Interviewer: The starting design is a nanobody with this sequence: EVQLVESGGGLVQAGGSLRLSCVASGITLADDVLAWYRQPPGNERDWVATIVDGSTNYADSVKGRFTVSRDNAKNTLYLQMNSLEPEDTATYYCWDGNADIWGQGTLVTVSS

Its target is a response regulator receiver from Chloroflexaceae, possibly one domain of a larger protein: MADSDILLIEDSPSQALNFRLMLERAGYQVQVAPDGLTGWRTARTQLPRMILLDIDLPALDGFQVLSRLKRDQQTRNIPVVMLTHRDRIDSVQRALDLGANDYLFKDDVPYELLNVVSQILALSGQE

The predicted pose of the binder on its target:
Amino acid sequence: MADSDILLIEDSPSQALNFRLMLERAGYQVQVAPDGLTGWRTARTQLPRMILLDIDLPALDGFQVLSRLKRDQQTRNIPVVMLTHRDRIDSVQRALDLGANDYLFKDDVPYELLNVVSQILALSGQE
Amino acid sequence: EVQLVESGGGLVQAGGSLRLSCVASGITLADDVLAWYRQPPGNERDWVATIVDGSTNYADSVKGRFTVSRDNAKNTLYLQMNSLEPEDTATYYCWDGNADIWGQGTLVTVSS
């Protein structure tokens, strides 16, 4: 039984808690993975409705996670929103080329996270 | 039967080198996400290094000293460990992330 709507892959405990609390207040079930290997494995076993994926992760970086998720038939249809810093804007195009469904600058999270999440889940919830 | 078997551990003096091997049977390692972990005595299992699609990543504590590699013809994952320190003392495990299987581990002891 997969109970989570959202898998958040983020290695900063304080950022992960902040993002998780915002999402949970909006009624979403959230699971957190603290590194790329754990995140990739969790996505494959839990099959969340969507993934929020930090680019800068230990063990398996966010691009490697994204690439593996989009190449695997079981996970390729799970929408992935990349989390990045504004000074890494060159990473946005690479993420989109690898199959990311959207991106979000971490500075914009307080204003945009819930809008991006609700839009993505409305599209993926098409059953 | 699918299994991973580590070898190459032992006792070594600080500053020395060891090469660990992880031989797979029943599965092919070639396209998998592969990693080395280590468990120091009395502690939790910690990530050491990852190899995937020819790319490698390392924990900060081993960066520059350890090298992970794979030999597809031998279906074997390696960890070359140089400039060993007593803090590297641990049981080392290989892990295939696609199959989610672990080896039984090989003990490395680094004496001062």
């Amino acid at each position: 039984m997969a109970d989570s709507d959202i898998l958040l892959i983020e290695d900063s405990p304080s950022q992960a808690l902040n993002f998780r609390l915002m999402l949970e207040r909006a009624g979403y079930q959230v699971q957190v993975a603290p590194d790329g290997l754990t995140g990739w494995r969790t996505a494959r076993t839990q099959l969340p409705r969507m993934i929020l994926l930090d680019i800068d992760l230990p063990a398996l970086d966010g691009f490697q996670v994204l690439s593996r998720l989009k190449r695997d038939q079981q996970t390729r249809n799970i929408p992935v929103v990349m989390l990045t810093h504004r000074d890494r804007i060159d990473s946005v195009q690479r993420a989109l080329d690898l199959g990311a469904n959207d991106y979000l600058f971490k500075d914009d999270v307080p204003y945009e996270l819930l809008n991006v999440v609700s839009q993505i889940l409305a599209l993926s919830g098409q059953e | 039967e699918v299994q991973l078997v580590e070898s190459g551990g032992g006792l070594v003096q600080a500053g020395g080198s060891l090469r660990l091997s992880c031989v797979a049977s029943g599965i092919t390692l070639a396209d998998d996400v592969l990693a080395w972990y280590r468990q120091p005595p009395g502690n939790e299992r910690d990530w050491v290094a990852t190899i995937v699609d020819g790319s490698t990543n390392y924990a900060d504590s081993v960066k520059g000293r350890f090298t992970v590699s794979r030999d597809n013809a031998k279906n074997t994952l390696y960890l070359q460990m140089n400039s060993l320190e007593p803090e590297d003392t641990a049981t080392y495990y290989c892990w295939d992330g696609n199959a989610d299987i672990w080896g039984q581990g090989t003990l490395v002891t680094v004496s001062s």

How does the nanobody sit on it?

Designer: Numbering each chain sequentially, the nanobody's Val33 in CDR1 rests against target Trp40 and Arg68. In CDR2, Thr50 and Asn57 meet target Ala59, Val52 meets target Leu60, and Asp53 forms salt bridges with target Arg68 and Arg71. In CDR3, Trp95, Asn98 and Asp100 reach target Leu37, Trp40 and Arg41, respectively. Framework residues Tyr37 and Trp47 lie against target Leu37 and Ala59. These structures, and every verdict on binding, are computed rather than measured.

Interviewer: What happens with leucine in place of Val33 in CDR1?

Designer: The mutant underperforms the starting design in silico. Valine fits against target Trp40 and Arg68, but with leucine the model finds no reliable placement for the nanobody. The longer side chain may crowd the site, though there are no new contacts to confirm that.

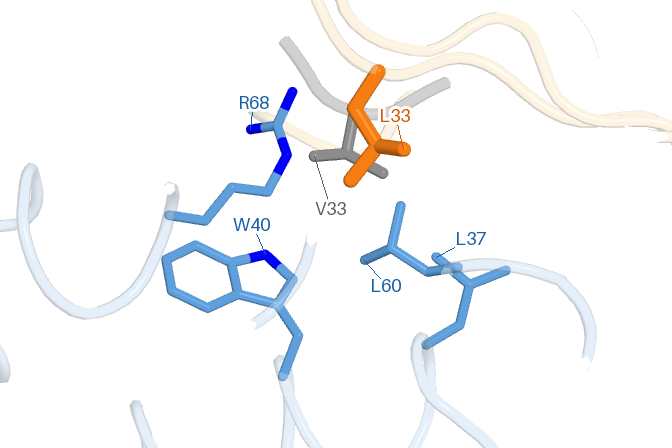
Leucine in place of Val33, with the old side chain gray, the new one orange, and target Leu37, Trp40, Leu60 and Arg68 blue. Here and below, any dashes link polar atoms that lie close in one sampled model; some don't hold up in repeat predictions, and the text doesn't count them.

Interviewer: And isoleucine in place of Val33, together with proline in place of Thr50 in CDR2?

Designer: Predicted binding is about the same, so the starting design remains the running best. Isoleucine, beta-branched like valine, keeps the contacts with target Trp40 and Arg68. Proline still touches target Ala59 but cannot donate threonine's hydrogen bond to its backbone, which binder Asn57 now bonds to. Binder Asp32 takes over from Asp31 at target Arg68 and adds a salt bridge, while binder Asn98 leaves target Trp40. The gains and losses may cancel.

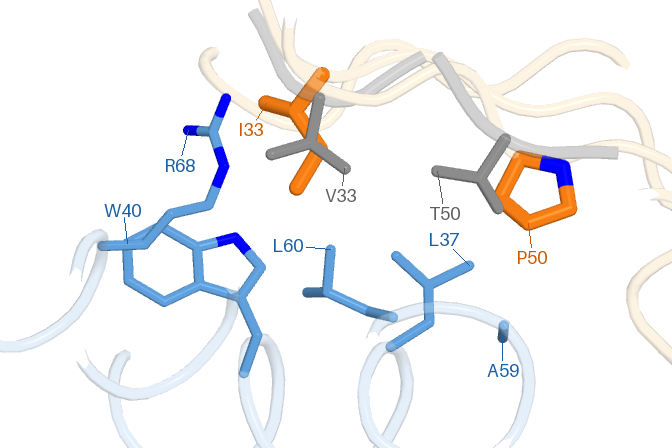
Isoleucine in place of Val33 and proline in place of Thr50, with target Leu37, Trp40, Ala59, Leu60 and Arg68.

Interviewer: What about lysine in place of Asn98 in CDR3?

Designer: It performs comparably in silico and is not kept. Asparagine lies against target Trp40, whereas lysine only grazes it and target Arg44. Binder Trp95 gains contact with target Arg41, perhaps making up the difference.

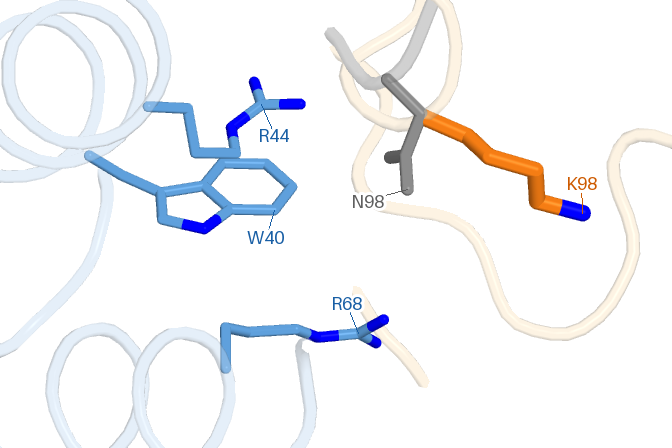
Lysine in place of Asn98, with target Trp40, Arg44 and Arg68.

Interviewer: How does threonine in place of Asp31 fare alongside leucine in place of Val33?

Designer: By the model, this CDR1 mutant is less likely to bind. Asp31's backbone normally hydrogen-bonds to target Arg68, which Val33 also touches, but the new arrangement is too uncertain to read. Leucine alone already does poorly, so threonine need not be at fault.

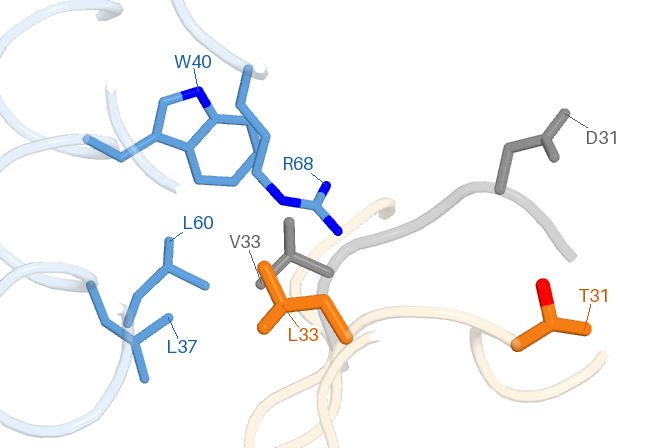
Threonine in place of Asp31 and leucine in place of Val33, with target Leu37, Trp40, Leu60 and Arg68.

Interviewer: And tyrosine in place of Val33?

Designer: It is predicted to bind far more weakly. Valine's fit against target Trp40 and Arg68 gives way to a complex the model cannot settle on. With isoleucine tolerated and both leucine and tyrosine disfavored, I infer that this position suits a compact, beta-branched side chain.

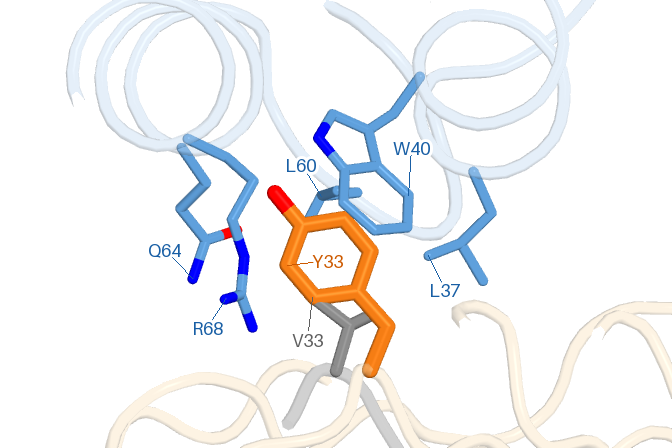
Tyrosine in place of Val33, with target Leu37, Trp40, Leu60, Gln64 and Arg68.

Interviewer: What does aspartate in place of Asn98 do?

Designer: This mutant outperforms the starting design in silico and becomes the running best. Aspartate has nearly the shape of asparagine and stays against target Trp40, while its negative charge adds a salt bridge to target Arg68. That pairing probably explains the gain, especially as positively charged lysine brings none here.

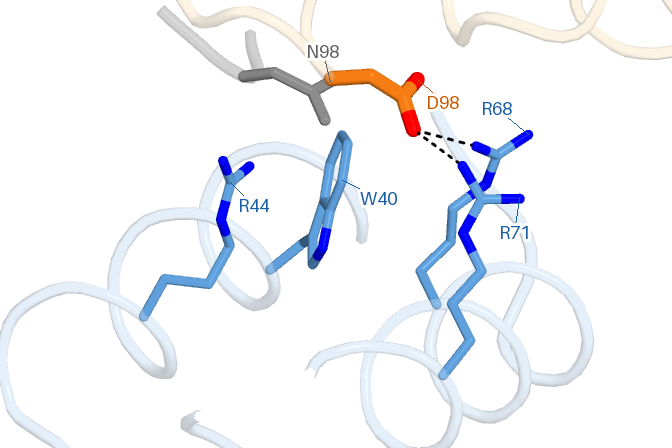
Aspartate in place of Asn98, with target Trp40, Arg44, Arg68 and Arg71.

Interviewer: Next door in CDR3, what about serine in place of Ala99?

Designer: By the model, it is about as likely to bind as the running best, and alanine stays. Neither side chain holds a lasting contact with the target, so the added hydroxyl seems to have no partner there.

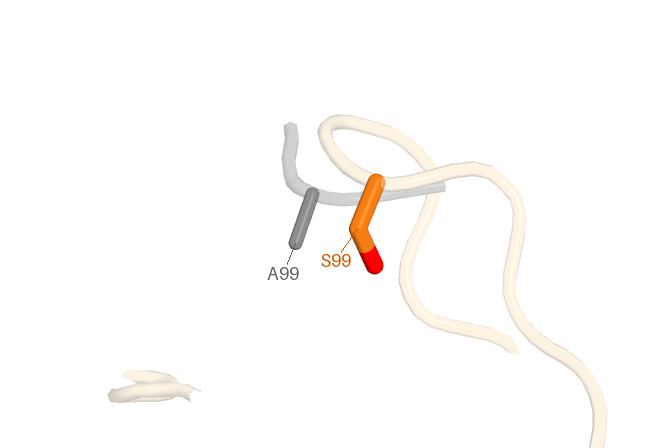
Serine in place of Ala99, with no target residue near enough to draw.

Interviewer: And leucine in place of Trp95, also in CDR3?

Designer: The mutant is predicted to bind more tightly, so Leu95 joins Asp98 in the running best. Tryptophan lies across Leu37, Trp40 and Arg41 on a target helix, and leucine keeps Leu37 and Arg41. Relative to the previous running best, binder Val52 gains contact with target Leu60, Asp53 a salt bridge to target Arg71, and Asn57 a hydrogen bond to the backbone of target Ala59. Binder Gly97 loses its backbone hydrogen bond to target Arg44. The smaller hydrophobic side chain may let CDR2 settle closer.

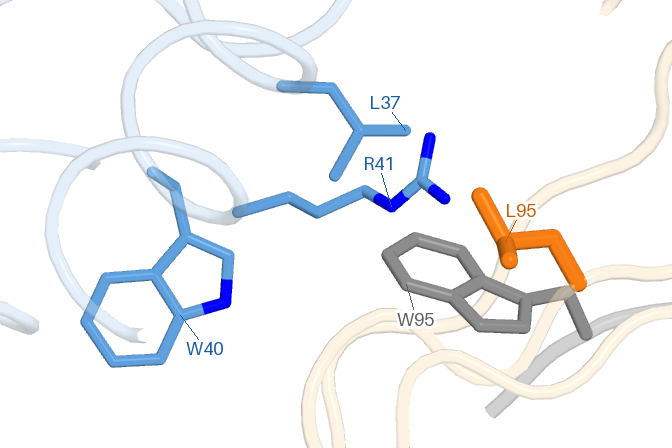
Leucine in place of Trp95, with target Leu37, Trp40 and Arg41.

Interviewer: What comes of serine in place of Asp100, further along that loop?

Designer: It underperforms the running best in silico. Aspartate's salt bridge with target Arg41 becomes a hydrogen bond from a neutral hydroxyl. The lost charge attraction is a plausible cost in this sequence.

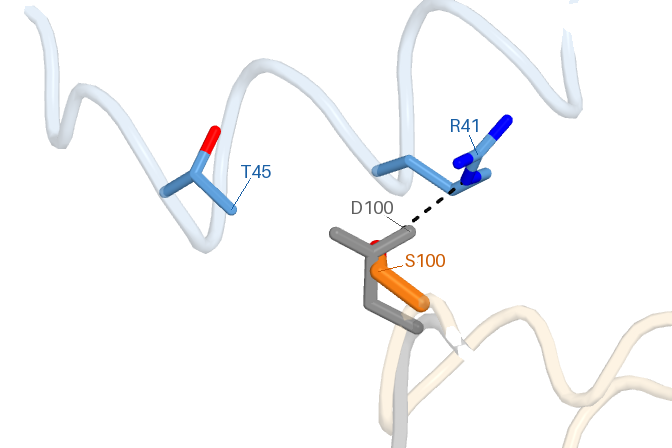
Serine in place of Asp100, with target Arg41 and Thr45.

Interviewer: And serine in place of Asp32 in CDR1?

Designer: Predicted binding is essentially unchanged, and the edit is not carried forward. Either residue only brushes target Arg68, so this charge appears to contribute little. Binder Trp47 loses contact with target Pro58 at no evident cost.

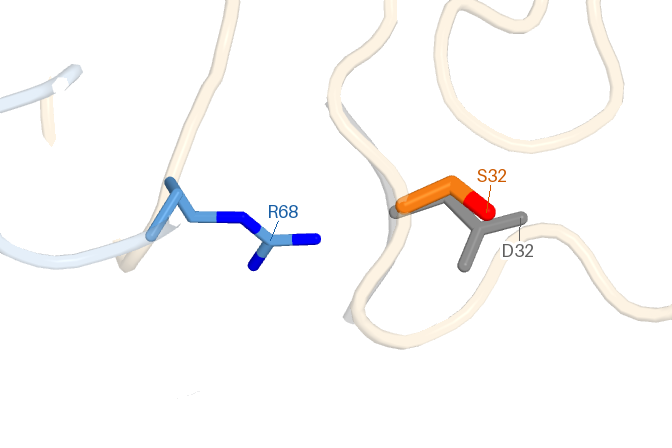
Serine in place of Asp32, with target Arg68.

Interviewer: What about tyrosine in place of Asp32, combined with asparagine in place of Ser55 in CDR2?

Designer: That mutant is far less likely to bind, by the model. Asp32 and Ser55 only skim target Arg68 and Gln64, respectively, and the mutant has no dependable predicted placement, so the contacts do not explain the drop. Tyrosine's bulk could interfere, but the two edits cannot be separated.

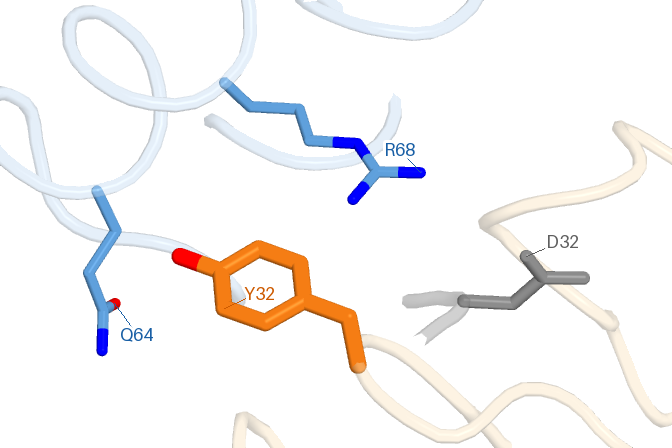
Tyrosine in place of Asp32, with target Gln64 and Arg68.

Interviewer: How about asparagine in place of Asp53 in CDR2?

Designer: Much weaker binding is predicted. Aspartate pairs with Arg68 and Arg71 on a target helix, while asparagine makes no stable contact. Binder Val33 also loses target Trp40, Val52 loses target Leu60, and Asn57 loses its bond to target Ala59, although Thr50 now leans on that alanine. Because the edit largely preserves shape, the charge seems to anchor this region.

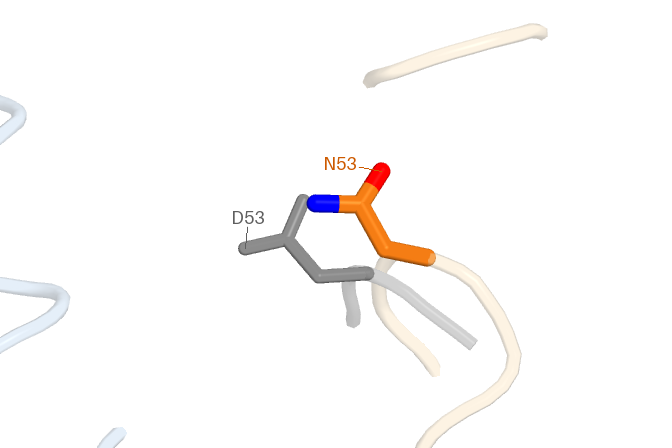
Asparagine in place of Asp53, with the old binder overlaid on the new pose and no target residue near enough to draw.

Interviewer: What happens with aspartate in place of Asn57 in CDR2, plus phenylalanine in place of Ala99 in CDR3?

Designer: In silico, the pair underperforms the running best. Asn57 hydrogen-bonds to target Gln64 and the backbone of target Ala59, whereas aspartate hardly reaches target Pro58 and Ala59. Ala99 grazes target Arg44, and phenylalanine finds no steady partner. Binder Val52 loses target Leu60 and Asp53 loses target Arg71, while Thr50 and Gly97 gain contacts with target Ala59 and Arg44. Losing asparagine's hydrogen-bond donor may matter, but neither edit appears alone.

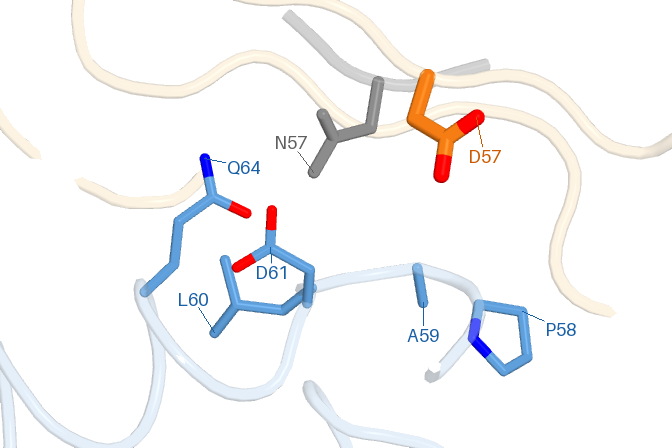
Aspartate in place of Asn57, with target Pro58, Ala59, Leu60, Asp61 and Gln64.

Interviewer: And tyrosine in place of Asp53?

Designer: The model makes this mutant much less likely to bind. The salt bridges to target Arg68 and Arg71 disappear, and the ring establishes nothing lasting in return. Binder Thr50 gains contact with target Ala59, but Val52 leaves target Leu60 and Asn57 loses its hydrogen bonds. Two very different neutral replacements now point to a need for negative charge here.

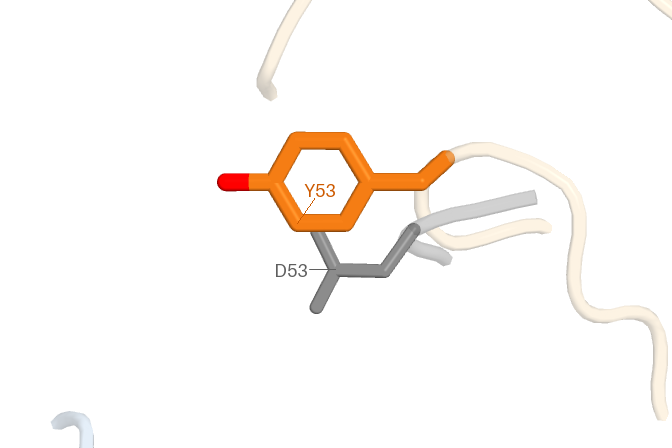
Tyrosine in place of Asp53, with the old binder overlaid on the new pose and no target residue close enough to show.

Interviewer: What does histidine in place of Val52, its neighbor, do?

Designer: It underperforms by a wide margin in silico. Histidine keeps valine's contact with target Leu60, presses against target Gln64, and hydrogen-bonds to both Gln64 and target Arg68. However, binder Asn57 loses its own bond to Gln64, and Val33 loses target Trp40. The larger, polar ring may gain its contacts by disrupting more valuable ones.

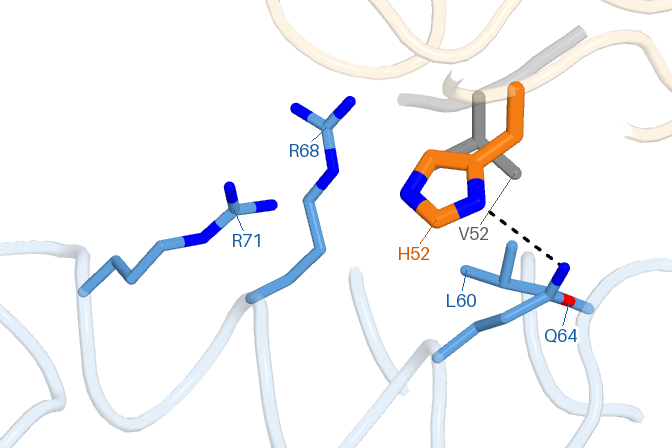
Histidine in place of Val52, with target Leu60, Gln64, Arg68 and Arg71.

Interviewer: And phenylalanine in place of Leu29 in CDR1, together with serine in place of Asp100?

Designer: This mutant is predicted to bind more tightly and becomes the running best. Neither leucine nor phenylalanine at 29 keeps contact with the target, and serine again trades the salt bridge with target Arg41 for a hydrogen bond. The contacts do not explain the gain. Since serine alone underperforms on the same background, Phe29 appears responsible, by itself or in combination, perhaps through shaping CDR1.

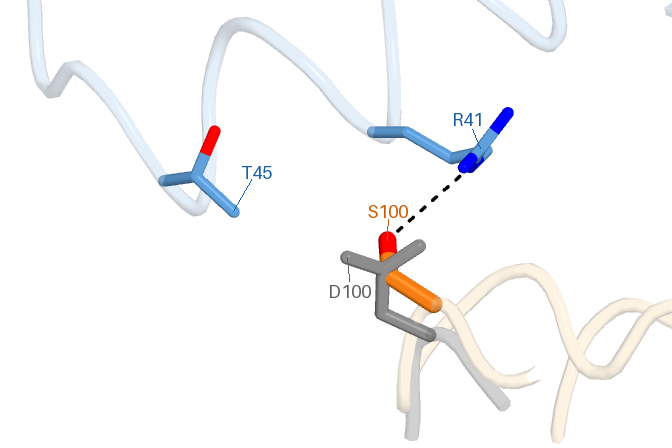
Serine in place of Asp100, with target Arg41 and Thr45.

Interviewer: Which design is best overall?

Designer: The one carrying Phe29, Leu95, Asp98 and Ser100: EVQLVESGGGLVQAGGSLRLSCVASGITFADDVLAWYRQPPGNERDWVATIVDGSTNYADSVKGRFTVSRDNAKNTLYLQMNSLEPEDTATYYCLDGDASIWGQGTLVTVSS

It far outperforms the starting design in silico, though confidence in its predicted interface is only moderate.

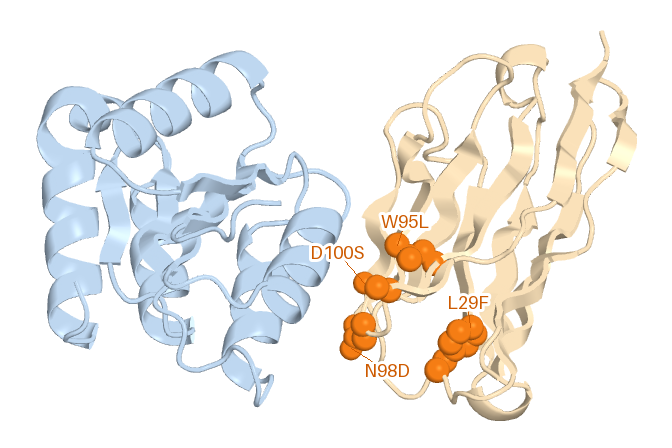
The whole final complex, with the target pale blue, the binder pale orange, and side chains that differ from the start as orange spheres.

Interviewer: So what does this target want from a binder?

Designer: The predictions favor well-placed negative charges beside compact hydrophobic side chains. Binder Asp53 pairs with target Arg68 and Arg71, and Asp98 engages target Arg68 and Trp40. Valine or isoleucine suits binder position 33 against target Trp40, valine suits 52 against target Leu60, and leucine suits 95 against target Leu37 and Arg41.

Around these, binder Thr50 and Asn57 hydrogen-bond to the target loop at Ala59, while the framework aromatics Tyr37 and Trp47 cover target Leu37, Pro58 and Ala59. Phe29 with Ser100 is favored, but Ser100 alone is not.

The predictions argue against neutralizing Asp53, putting leucine or tyrosine at 33, or putting histidine at 52. They also disfavor Tyr32 with Asn55, and Asp57 with Phe99. Above all, they favor binders that meet the target's arginines with aspartates without crowding the hydrophobic surface around its Trp40 and Leu60.